The target was a recombinase domain-containing protein from a Verrucomicrobiota bacterium, possibly just one domain of it: MELEILQIMKQAAGTKFSYKEIGKLLDRDAYRENAHWARPILEKLAFERHIWKDEAFYVYPTEQQRSEHRRKEGKVKASGEK

The starting binder was an antibody Fv: VH: QVQLQESGPGLVKPSETLSLTCTVSGGSIGGSLYSWGWIRQPPGKGLEWIGSIFLIRSTDYNPSLKSRVTISVDTSKNQFSLKMNSMTAADTAVYYCARLLVLLPGGRVLNGEDNDEYWGQGTLVTVSS VL: QSALTQPPSVSGAPGQRVAISCTGSSANIGAGYAVHWYQQLPRTAPKLLIYGNSNRASGVPDRFSGSQSGTSASLVITGLQPEDEADYFCQSYDDSLDAEVFGTGTKVTVL

Predicted starting complex, target first:
């Protein structure tokens, strides 16, 4: 199930999901029994930095978002050099 | 272009099991993020969703039919199938298979390659002795 | 038995505007579930026209438009043409039934 969640989020790069939206999308029967079933999986993926977490939402970053983040990291390094 | 075609018997006896197969060409079921569904339409009547399968494993069935319906995927043949037990005259209908859209939050389509669904032409299944 | 109710028929002359209502409830359209619209020509499979309330499927002319408000949705056909004579179905998801649901269907007649 972890690989399937990551596969969907990669395909939907840039889309922000709550863990309930992911849970409904991937397995609606499991969601009916436990609306929170996807949350621990998403937290693990975010902790391992396979996806990004923004408050209550999870996102697989687009190439544009990743490039922008790398540019900001480069600006911080250049500024720190003084 | 993706095409779907239903195959199976057009006549089923009461109490027996219907078995239909949907063959997909022009695209792959395996490794894809599509919802694959079965929908039926009694002659001269409206449409009824039977069930769908997502990620080849995640099934969702109409609760009115769930006790007697199974949907499965055979990725090696690029097919998905419907089995429906205990057929009665009320189950006489045209049966459609379809590749259905999956909407994301904000209305974006999951695969995004085209914003359409692909339906088979339908196959009439008559339940009669 | 249907969670989505449509008028049985509507009619218009060529060039006119017709509207088809899809009346739902707080368990479906009112719960925020998107509405899709299908056209079904005689003896053919349904064809997707509108998805996600208001987005046209590939190849669908601009004279077809969809909208949603409250617990209801509407399909509007402007510039009605003879080839638009068909059955039209709305479709959504219903939390009470735990199912995808189709509307009762509307026959459009071109006079």
């Amino acid at each position: 199930m972890e690989l399937e969640i990551l596969q969907i989020m990669k395909q939907a790069a840039g889309t922000k999901f709550s863990y309930k939206e992911i849970g409904k999308l991937l397995d609606r029967d499991a969601y009916r029994e436990n609306a929170h079933w996807a949350r621990p999986i998403l937290e693990k993926l975010a902790f391992e930095r396979h996806i990004w977490k923004d408050e209550a939402f999870y996102v697989y970053p687009t190439e544009q978002q990743r490039s922008e983040h790398r540019r900001k990291e480069g600006k911080v390094k250049a500024s720190g050099e003084k | 272009q993706v095409q779907l075609q239903e195959s199976g018997p057009g006549l089923v006896k009461p109490s027996e099991t219907l078995s239909l197969t949907c063959t997909v060409s022009g695209g792959s079921i395996g490794g894809s993020l599509y919802s694959w569904g079965w929908i039926r339409q009694p002659p001269g009547k409206g449409l009824e969703w039977i069930g769908s399968i997502f990620l080849i494993r995640s099934t969702d069935y109409n609760p009115s039919l769930k006790s007697r319906v199974t949907i499965s995927v055979d990725t090696s043949k690029n097919q998905f199938s419907l089995k429906m037990n205990s057929m009665t005259a009320a189950d006489t209908a045209v049966y459609y298979c379809a590749r259905l859209l999956v909407l994301l939050p904000g209305g974006r389509v999951l695969n995004g390659e085209d914003n359409d669904e692909y339906w088979g032409q339908g196959t009439l299944v008559t339940v009669s002795s | 038995q249907s969670a989505l109710t449509q008028p049985p028929s509507v009619s218009g002359a060529p060039g006119q505007r017709v509207a088809i209502s899809c009346t739902g409830s707080s368990a479906n359209i009112g719960a925020g579930y998107a509405v899709h619209w299908y056209q079904q020509l005689p003896r053919t499979a349904p064809k997707l026209l509108i998805y996600g309330n208001s987005n046209r499927a590939s190849g669908v002319p601009d004279r077809f438009s969809g909208s949603q408000s409250g617990t209801s949705a509407s399909l509007v056909i402007t510039g009605l043409q003879p080839e638009d004579e068909a059955d039209y179905f709305c479709q959504s998801y219903d939390d009470s039934l735990d199912a995808e649901v189709f509307g009762t269907g509307t026959k459009v007649t071109v006079l």

The site combined a helical face bearing Ile8 and Gln11, a loop around Phe17, and a stretch from Glu21 to Arg32 where Leu25 and Leu26 lay among charged residues. The heavy chain (HC) initially covered most of it, while the light chain (LC) reached Arg28 and Arg32. Antibody residues carry HC or LC and are numbered sequentially along each chain; unprefixed residues belong to the target.

Every structure and outcome here was computed, not measured. Each candidate was built on and compared with the best design so far, called the baseline.

## Candidate 1: CDR-H1 and CDR-H2

There was reason to expect that HC G31S/L55V/D60P would weaken binding. HC Gly31 had grazed Gln7, HC Leu55 had packed against Glu4, Ile8 and Leu26, and HC Asp60 had formed a salt bridge with Arg32, despite lying near Asp29. Proline cannot supply that charge, and valine has less reach than leucine. The candidate had no reliable pose, however, so the cause remained uncertain.

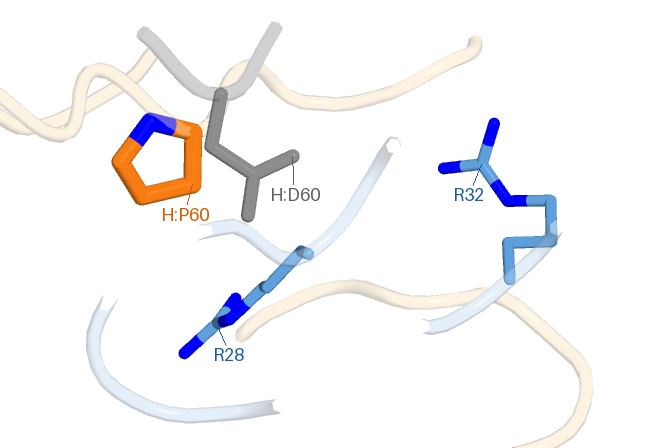
HC D60P beside Arg28 and Arg32, with the old side chain gray, the new one orange and target residues blue. Only one of the repeated predictions is pictured each time, with dashes for its possible hydrogen bonds; the text follows the consensus of the predictions, so the two can differ.

## Candidate 2: an aromatic and two amides

Adding HC S35Y/L55N/S58N was predicted to tighten binding. HC Ser35 had made no lasting contact, whereas tyrosine reached Leu25. HC Asn55 kept only the Ile8 packing of its predecessor, and HC Asn58 packed against Leu26, whose backbone the serine had hydrogen-bonded. Covering a hydrophobic leucine with a ring was a plausible benefit, though no edit was tested alone. All three entered the baseline.

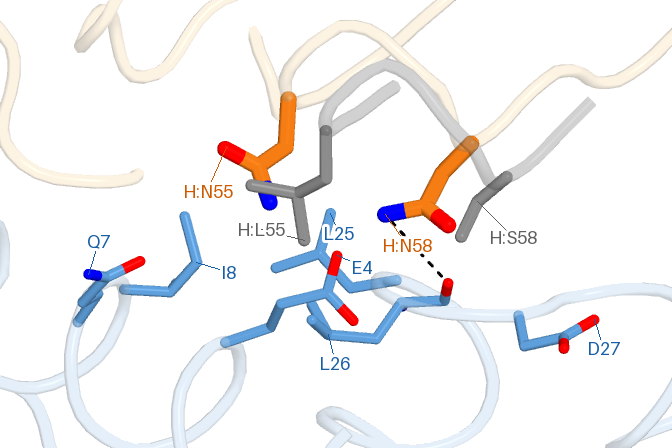
HC S58N and L55N near Glu4, Ile8, Leu25 and Leu26.

## Candidate 3: HC position 32

For predicted binding, HC S32T was inconsequential. The serine in CDR-H1 had no steady contact, and threonine only brushed Gln11. A hydrogen bond also appeared between LC Tyr33 and Lys24, without evident benefit. The baseline stayed.

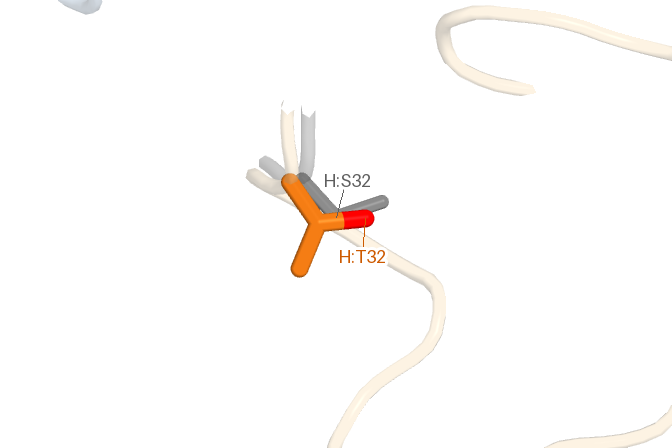
HC S32T, with no target residue close enough to draw.

## Candidate 4: HC position 105

HC P105S was expected to strengthen binding. In CDR-H3, proline had simply rested against Glu21; serine hydrogen-bonded to it through both backbone and side chain. Proline lacks a backbone NH and a hydroxyl, so the gain probably came from giving the carboxylate suitable donors. HC Val102 also settled against Leu25. The edit joined the baseline.

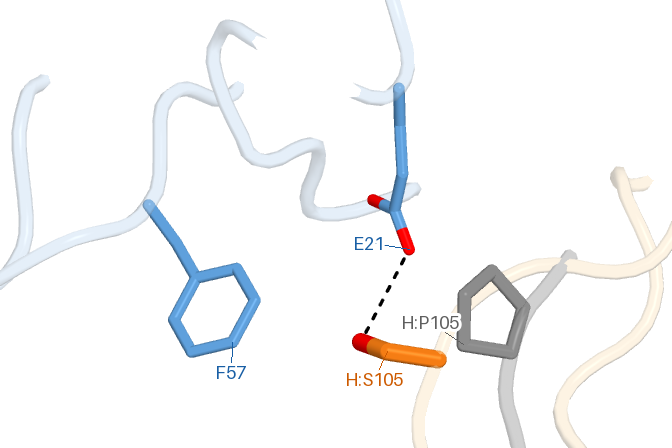
HC P105S with Glu21 and Phe57.

## Candidate 5: LC position 33

Adding LC Y33H made no difference to modelled binding. This CDR-L1 tyrosine had only skimmed Lys24, and the smaller histidine made no steady contact, so there seemed little to lose. The baseline was unchanged.

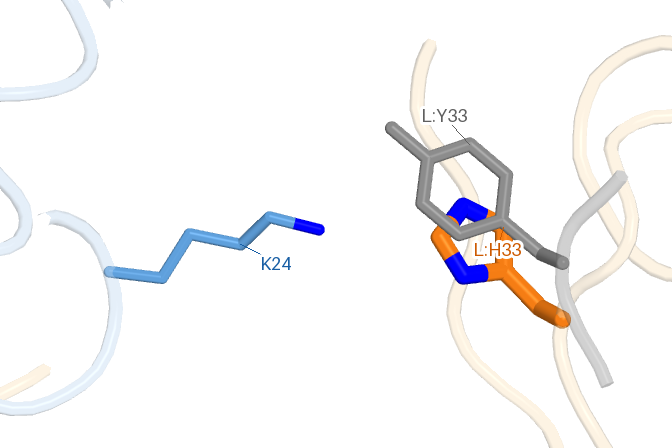
LC Y33H near Lys24.

## Candidate 6: CDR-H2 and CDR-H3

For predicted binding, HC F54W/N58V/R108K was very harmful. In the baseline, HC Phe54 packed against Ile8 and Leu25, and HC Asn58 packed on Leu26 and hydrogen-bonded to its backbone. HC Arg108 bonded to the Lys16 backbone and formed a salt bridge with Glu21. Tryptophan might have crowded the patch, valine has no side-chain donor, and lysine has fewer bonding options than arginine. Without a trustworthy pose, these remained guesses.

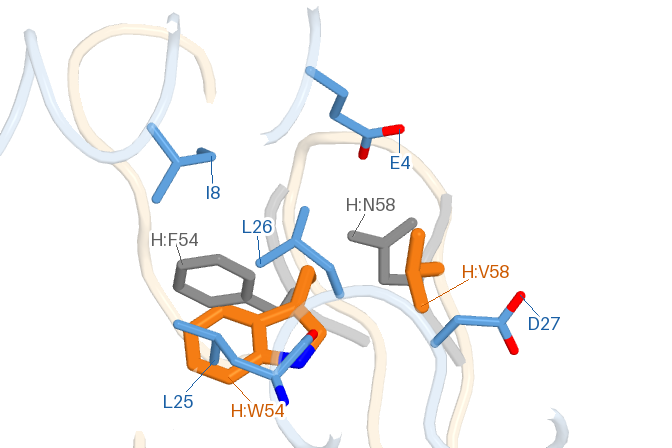
HC N58V and F54W, laid onto the baseline's pose, near Ile8, Leu25 and Leu26.

## Candidate 7: edits on both chains

HC G31L/Y61K with LC Y93W was expected to leave binding neither stronger nor weaker. HC Leu31 kept glycine's backbone hydrogen bond to Gln11 and added packing on Gln7, while HC Leu33 gained contact with Ile8. HC position 61 had no steady contact before or after. In CDR-L3, LC Trp93 packed against Arg28 where tyrosine had hydrogen-bonded to it. These changes may have been minor or offsetting, and none was kept.

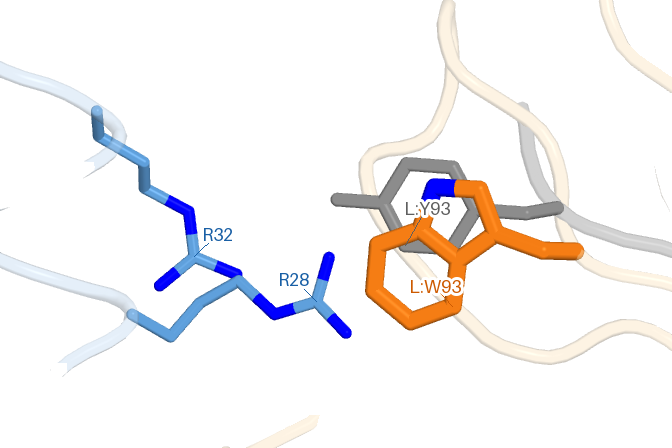
LC Y93W beside Arg28 and Arg32.

## Candidate 8: CDR-H1, CDR-H3 and CDR-L3

Adding HC G31L/R108K and LC D98Y was predicted to weaken binding. HC Leu31 again preserved the bond to Gln11, but HC Lys108 held neither Lys16 nor Glu21, despite retaining a positive charge. LC Tyr98 still packed on Arg32 and bonded to it through its own backbone, but lost aspartate's salt bridge. Either lost charge pair could have contributed.

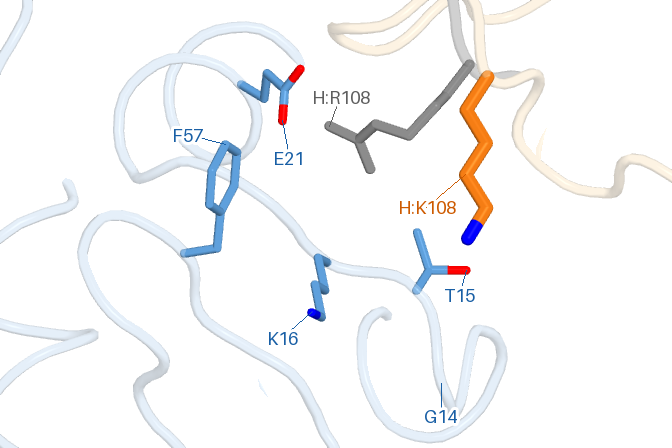
HC R108K near Thr15, Lys16 and Glu21.

## Candidate 9: an amide in CDR-L1

For modelled binding, LC Y33N was inconsequential. Like histidine, asparagine gave up tyrosine's faint contact with Lys24, suggesting that this position contributed little. HC Leu33 picked up packing on Ile8, but the baseline stood.

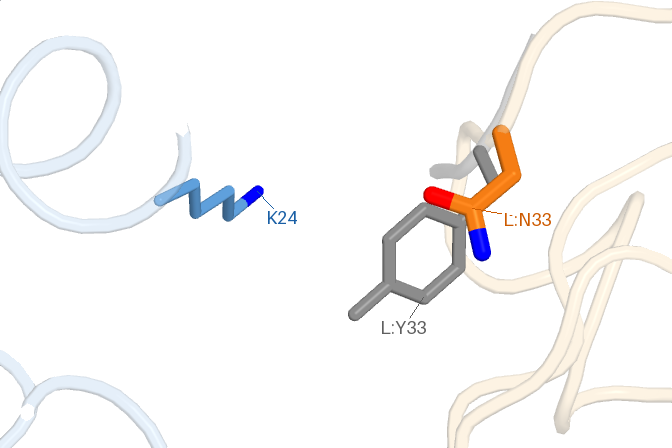
LC Y33N near Lys24.

## Candidate 10: three charged side chains

There was reason to expect much weaker binding from HC G31D/N58D with LC Y93K. HC Asp31 lost the backbone bond to Gln11. HC Asp58 still packed on Leu26 and traded a bond to its backbone for one to Arg28's, but pressed against the negative Asp27. LC Lys93 replaced a hydrogen bond to Arg28 with a positive charge beside it. Repulsion on both chains was a likely contributor.

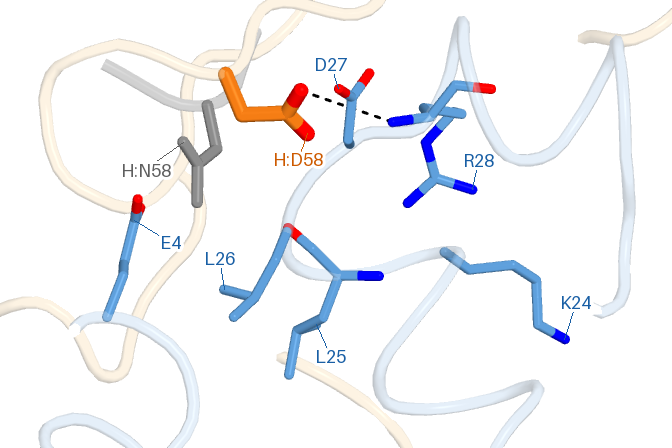
HC N58D near Leu26, Asp27 and Arg28.

## Candidate 11: HC position 35

Adding HC Y35W left predicted binding about the same. Tryptophan packed against Leu25 as tyrosine had, suggesting that either ring could cover it. The hydrogen bond between LC Tyr33 and Lys24 reappeared, again without a payoff. Tyrosine stayed in the baseline.

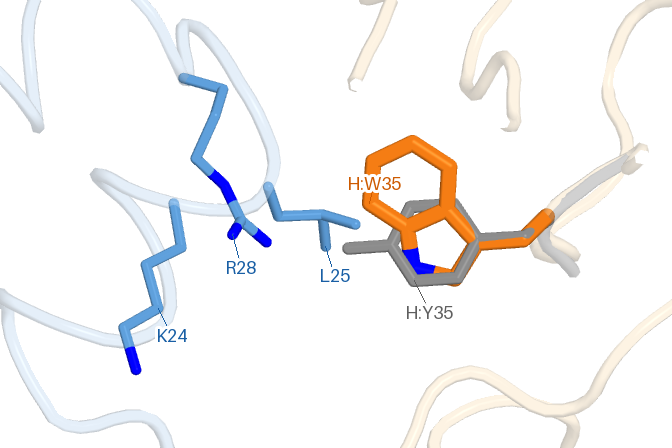
HC Y35W with Lys24, Leu25 and Arg28.

## Candidate 12: along CDR-H2

For computed binding, HC F54E/N58T/D60R was severely harmful. HC Glu54 found a salt bridge with Arg28 but abandoned Ile8 and Leu25, and HC Thr58 lost Leu26. HC Asp60 had formed salt bridges with Arg28 and Arg32; arginine there instead set like charge against Arg28. HC Tyr35 also left Leu25, and HC Asn55 left Glu4 and Ile8, although HC Leu33 reached Ile8. Lost hydrophobic cover and reversed charge probably outweighed the new contacts.

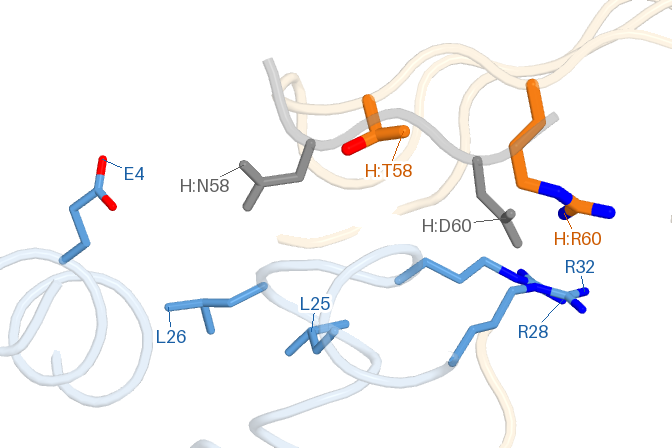
HC N58T and D60R near Leu26, Arg28 and Arg32.

## Candidate 13: HC position 108

HC R108Y was expected to weaken binding. Tyrosine made no steady contact, losing the bond to the Lys16 backbone and the salt bridge with Glu21. Since lysine had also lost them, arginine's combination of charge, reach and spread-out donors seemed to be what suited this spot.

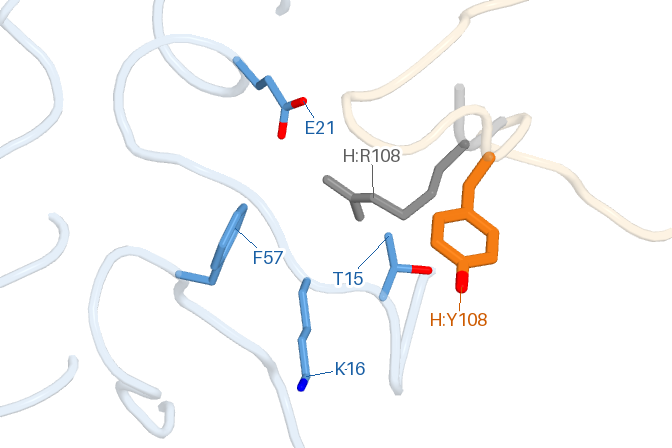
HC R108Y near Thr15, Lys16 and Glu21.

## Candidate 14: CDR-H2, CDR-H3 and CDR-L1

Adding HC T59K/L103P and LC Y33H was predicted to tighten binding. HC Thr59 had grazed Arg28, LC Tyr33 had grazed Lys24, and HC Leu103 had no steady contact. None of the replacements held the target, and LC Tyr93 lost its hydrogen bond to Arg28, so the contacts did not explain the gain. LC Y33H alone had been neutral, hinting at the HC edits or the combination; proline might have stiffened CDR-H3. All three entered the baseline.

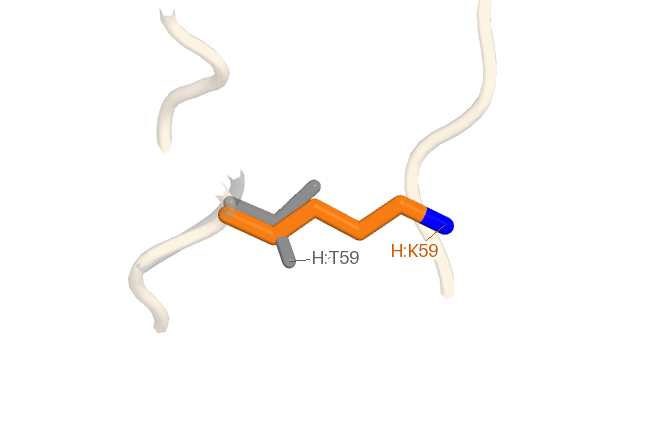
HC T59K, with no target residue close enough to draw.

## Candidate 15: along CDR-H1

For predicted binding, HC G31L/L33I/Y35A was very damaging. HC Leu31 kept the Gln11 bond and packed on Gln7 and Ile8, while HC Ile33 shifted from Gln11 and Ala12 to Phe17. HC Ala35 no longer reached Leu25. Elsewhere, HC Val102 left Leu25, HC Phe54 left Ile8, and framework HC Lys66 lost its salt bridge with Asp29. Since HC G31L had appeared in a neutral candidate, the other two edits were likelier causes.

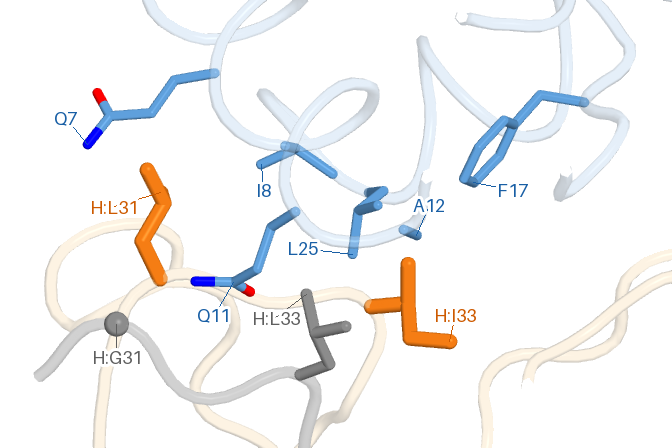
HC L33I and G31L near Ile8, Gln11, Ala12 and Phe17.

## Candidate 16: proline in CDR-H3

There was reason to expect that HC S105P would weaken binding. Restoring proline reduced the hydrogen bonding with Glu21 to simple packing. HC Val102 lost Leu25, and HC Leu104 lost Phe17 and Glu21. This reversal supported the idea that serine both satisfied the glutamate and helped seat the loop.

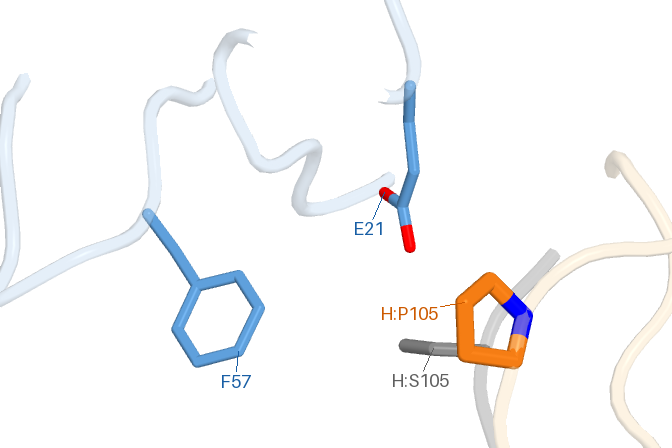
HC S105P with Glu21 and Phe57.

## Candidate 17: across the HC loops

Adding HC L33W/N58S/L110E was predicted to make binding far weaker. HC Leu33 had packed on Gln11 and Ala12, HC Asn58 on Leu26, and HC Leu110 on Phe17. Tryptophan may have been too bulky, and glutamate is a poor partner for a hydrophobic ring. No dependable pose emerged to test either explanation.

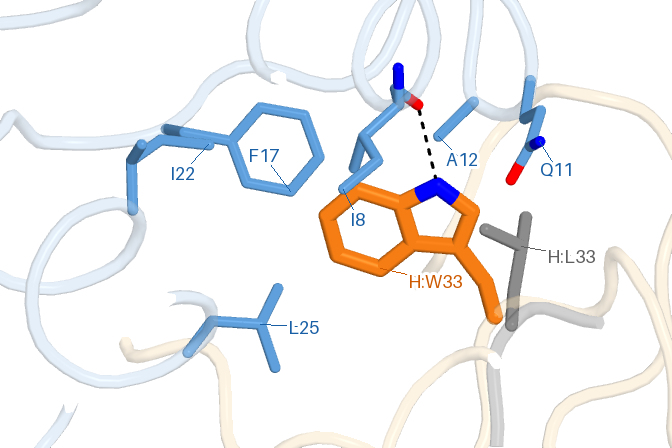
HC L33W near Ile8, Gln11, Ala12 and Phe17.

## What the target wanted

Candidate 14 was the best design, with a confidently modelled interface and far better predicted binding than the start. It carried HC S35Y/L55N/S58N/T59K/L103P/P105S and LC Y33H.

Its sequence was: VH: QVQLQESGPGLVKPSETLSLTCTVSGGSIGGSLYYWGWIRQPPGKGLEWIGSIFNIRNKDYNPSLKSRVTISVDTSKNQFSLKMNSMTAADTAVYYCARLLVPLSGGRVLNGEDNDEYWGQGTLVTVSS VL: QSALTQPPSVSGAPGQRVAISCTGSSANIGAGHAVHWYQQLPRTAPKLLIYGNSNRASGVPDRFSGSQSGTSASLVITGLQPEDEADYFCQSYDDSLDAEVFGTGTKVTVL

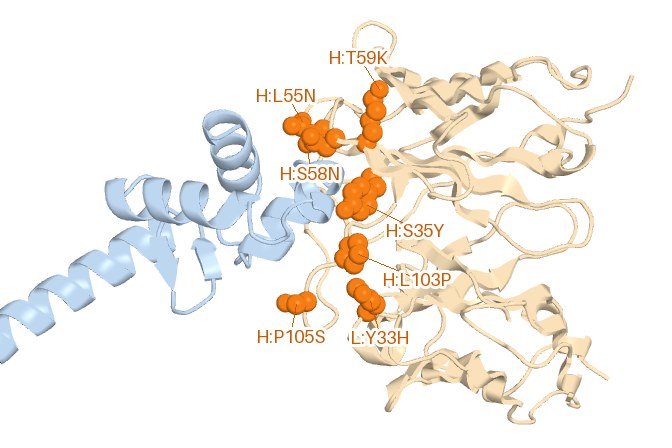
The final complex, with the target pale blue, the binder pale orange and side chains that differ from the start as orange spheres.

The predictions favored hydrophobic cover for Ile8, Leu25 and Phe17: tyrosine or tryptophan at HC 35, phenylalanine at HC 54, valine at HC 102, and leucines at HC 104 and 110. HC Leu33 covered Gln11 and Ala12, and HC Asn58 lay against Leu26. Most of these preferences rested on contacts and combined edits.

The clearest evidence concerned Glu21, where the predictions favored hydrogen-bond donors: serine at HC 105 and arginine at HC 108. Around the rim, the best design matched charges, with HC Asp60 facing Arg28 and Arg32, LC Asp98 facing Arg32, HC Lys66 facing Asp29, and HC Arg57 facing Glu4. HC 32 and LC 33 tolerated the substitutions tried.

The predictions argued against proline at HC 105 and against giving up HC Arg108. Less directly, they discouraged uncovering Leu25, enlarging HC 33 or 54 to tryptophan, and placing an acid beside Asp27 or a base against Arg28.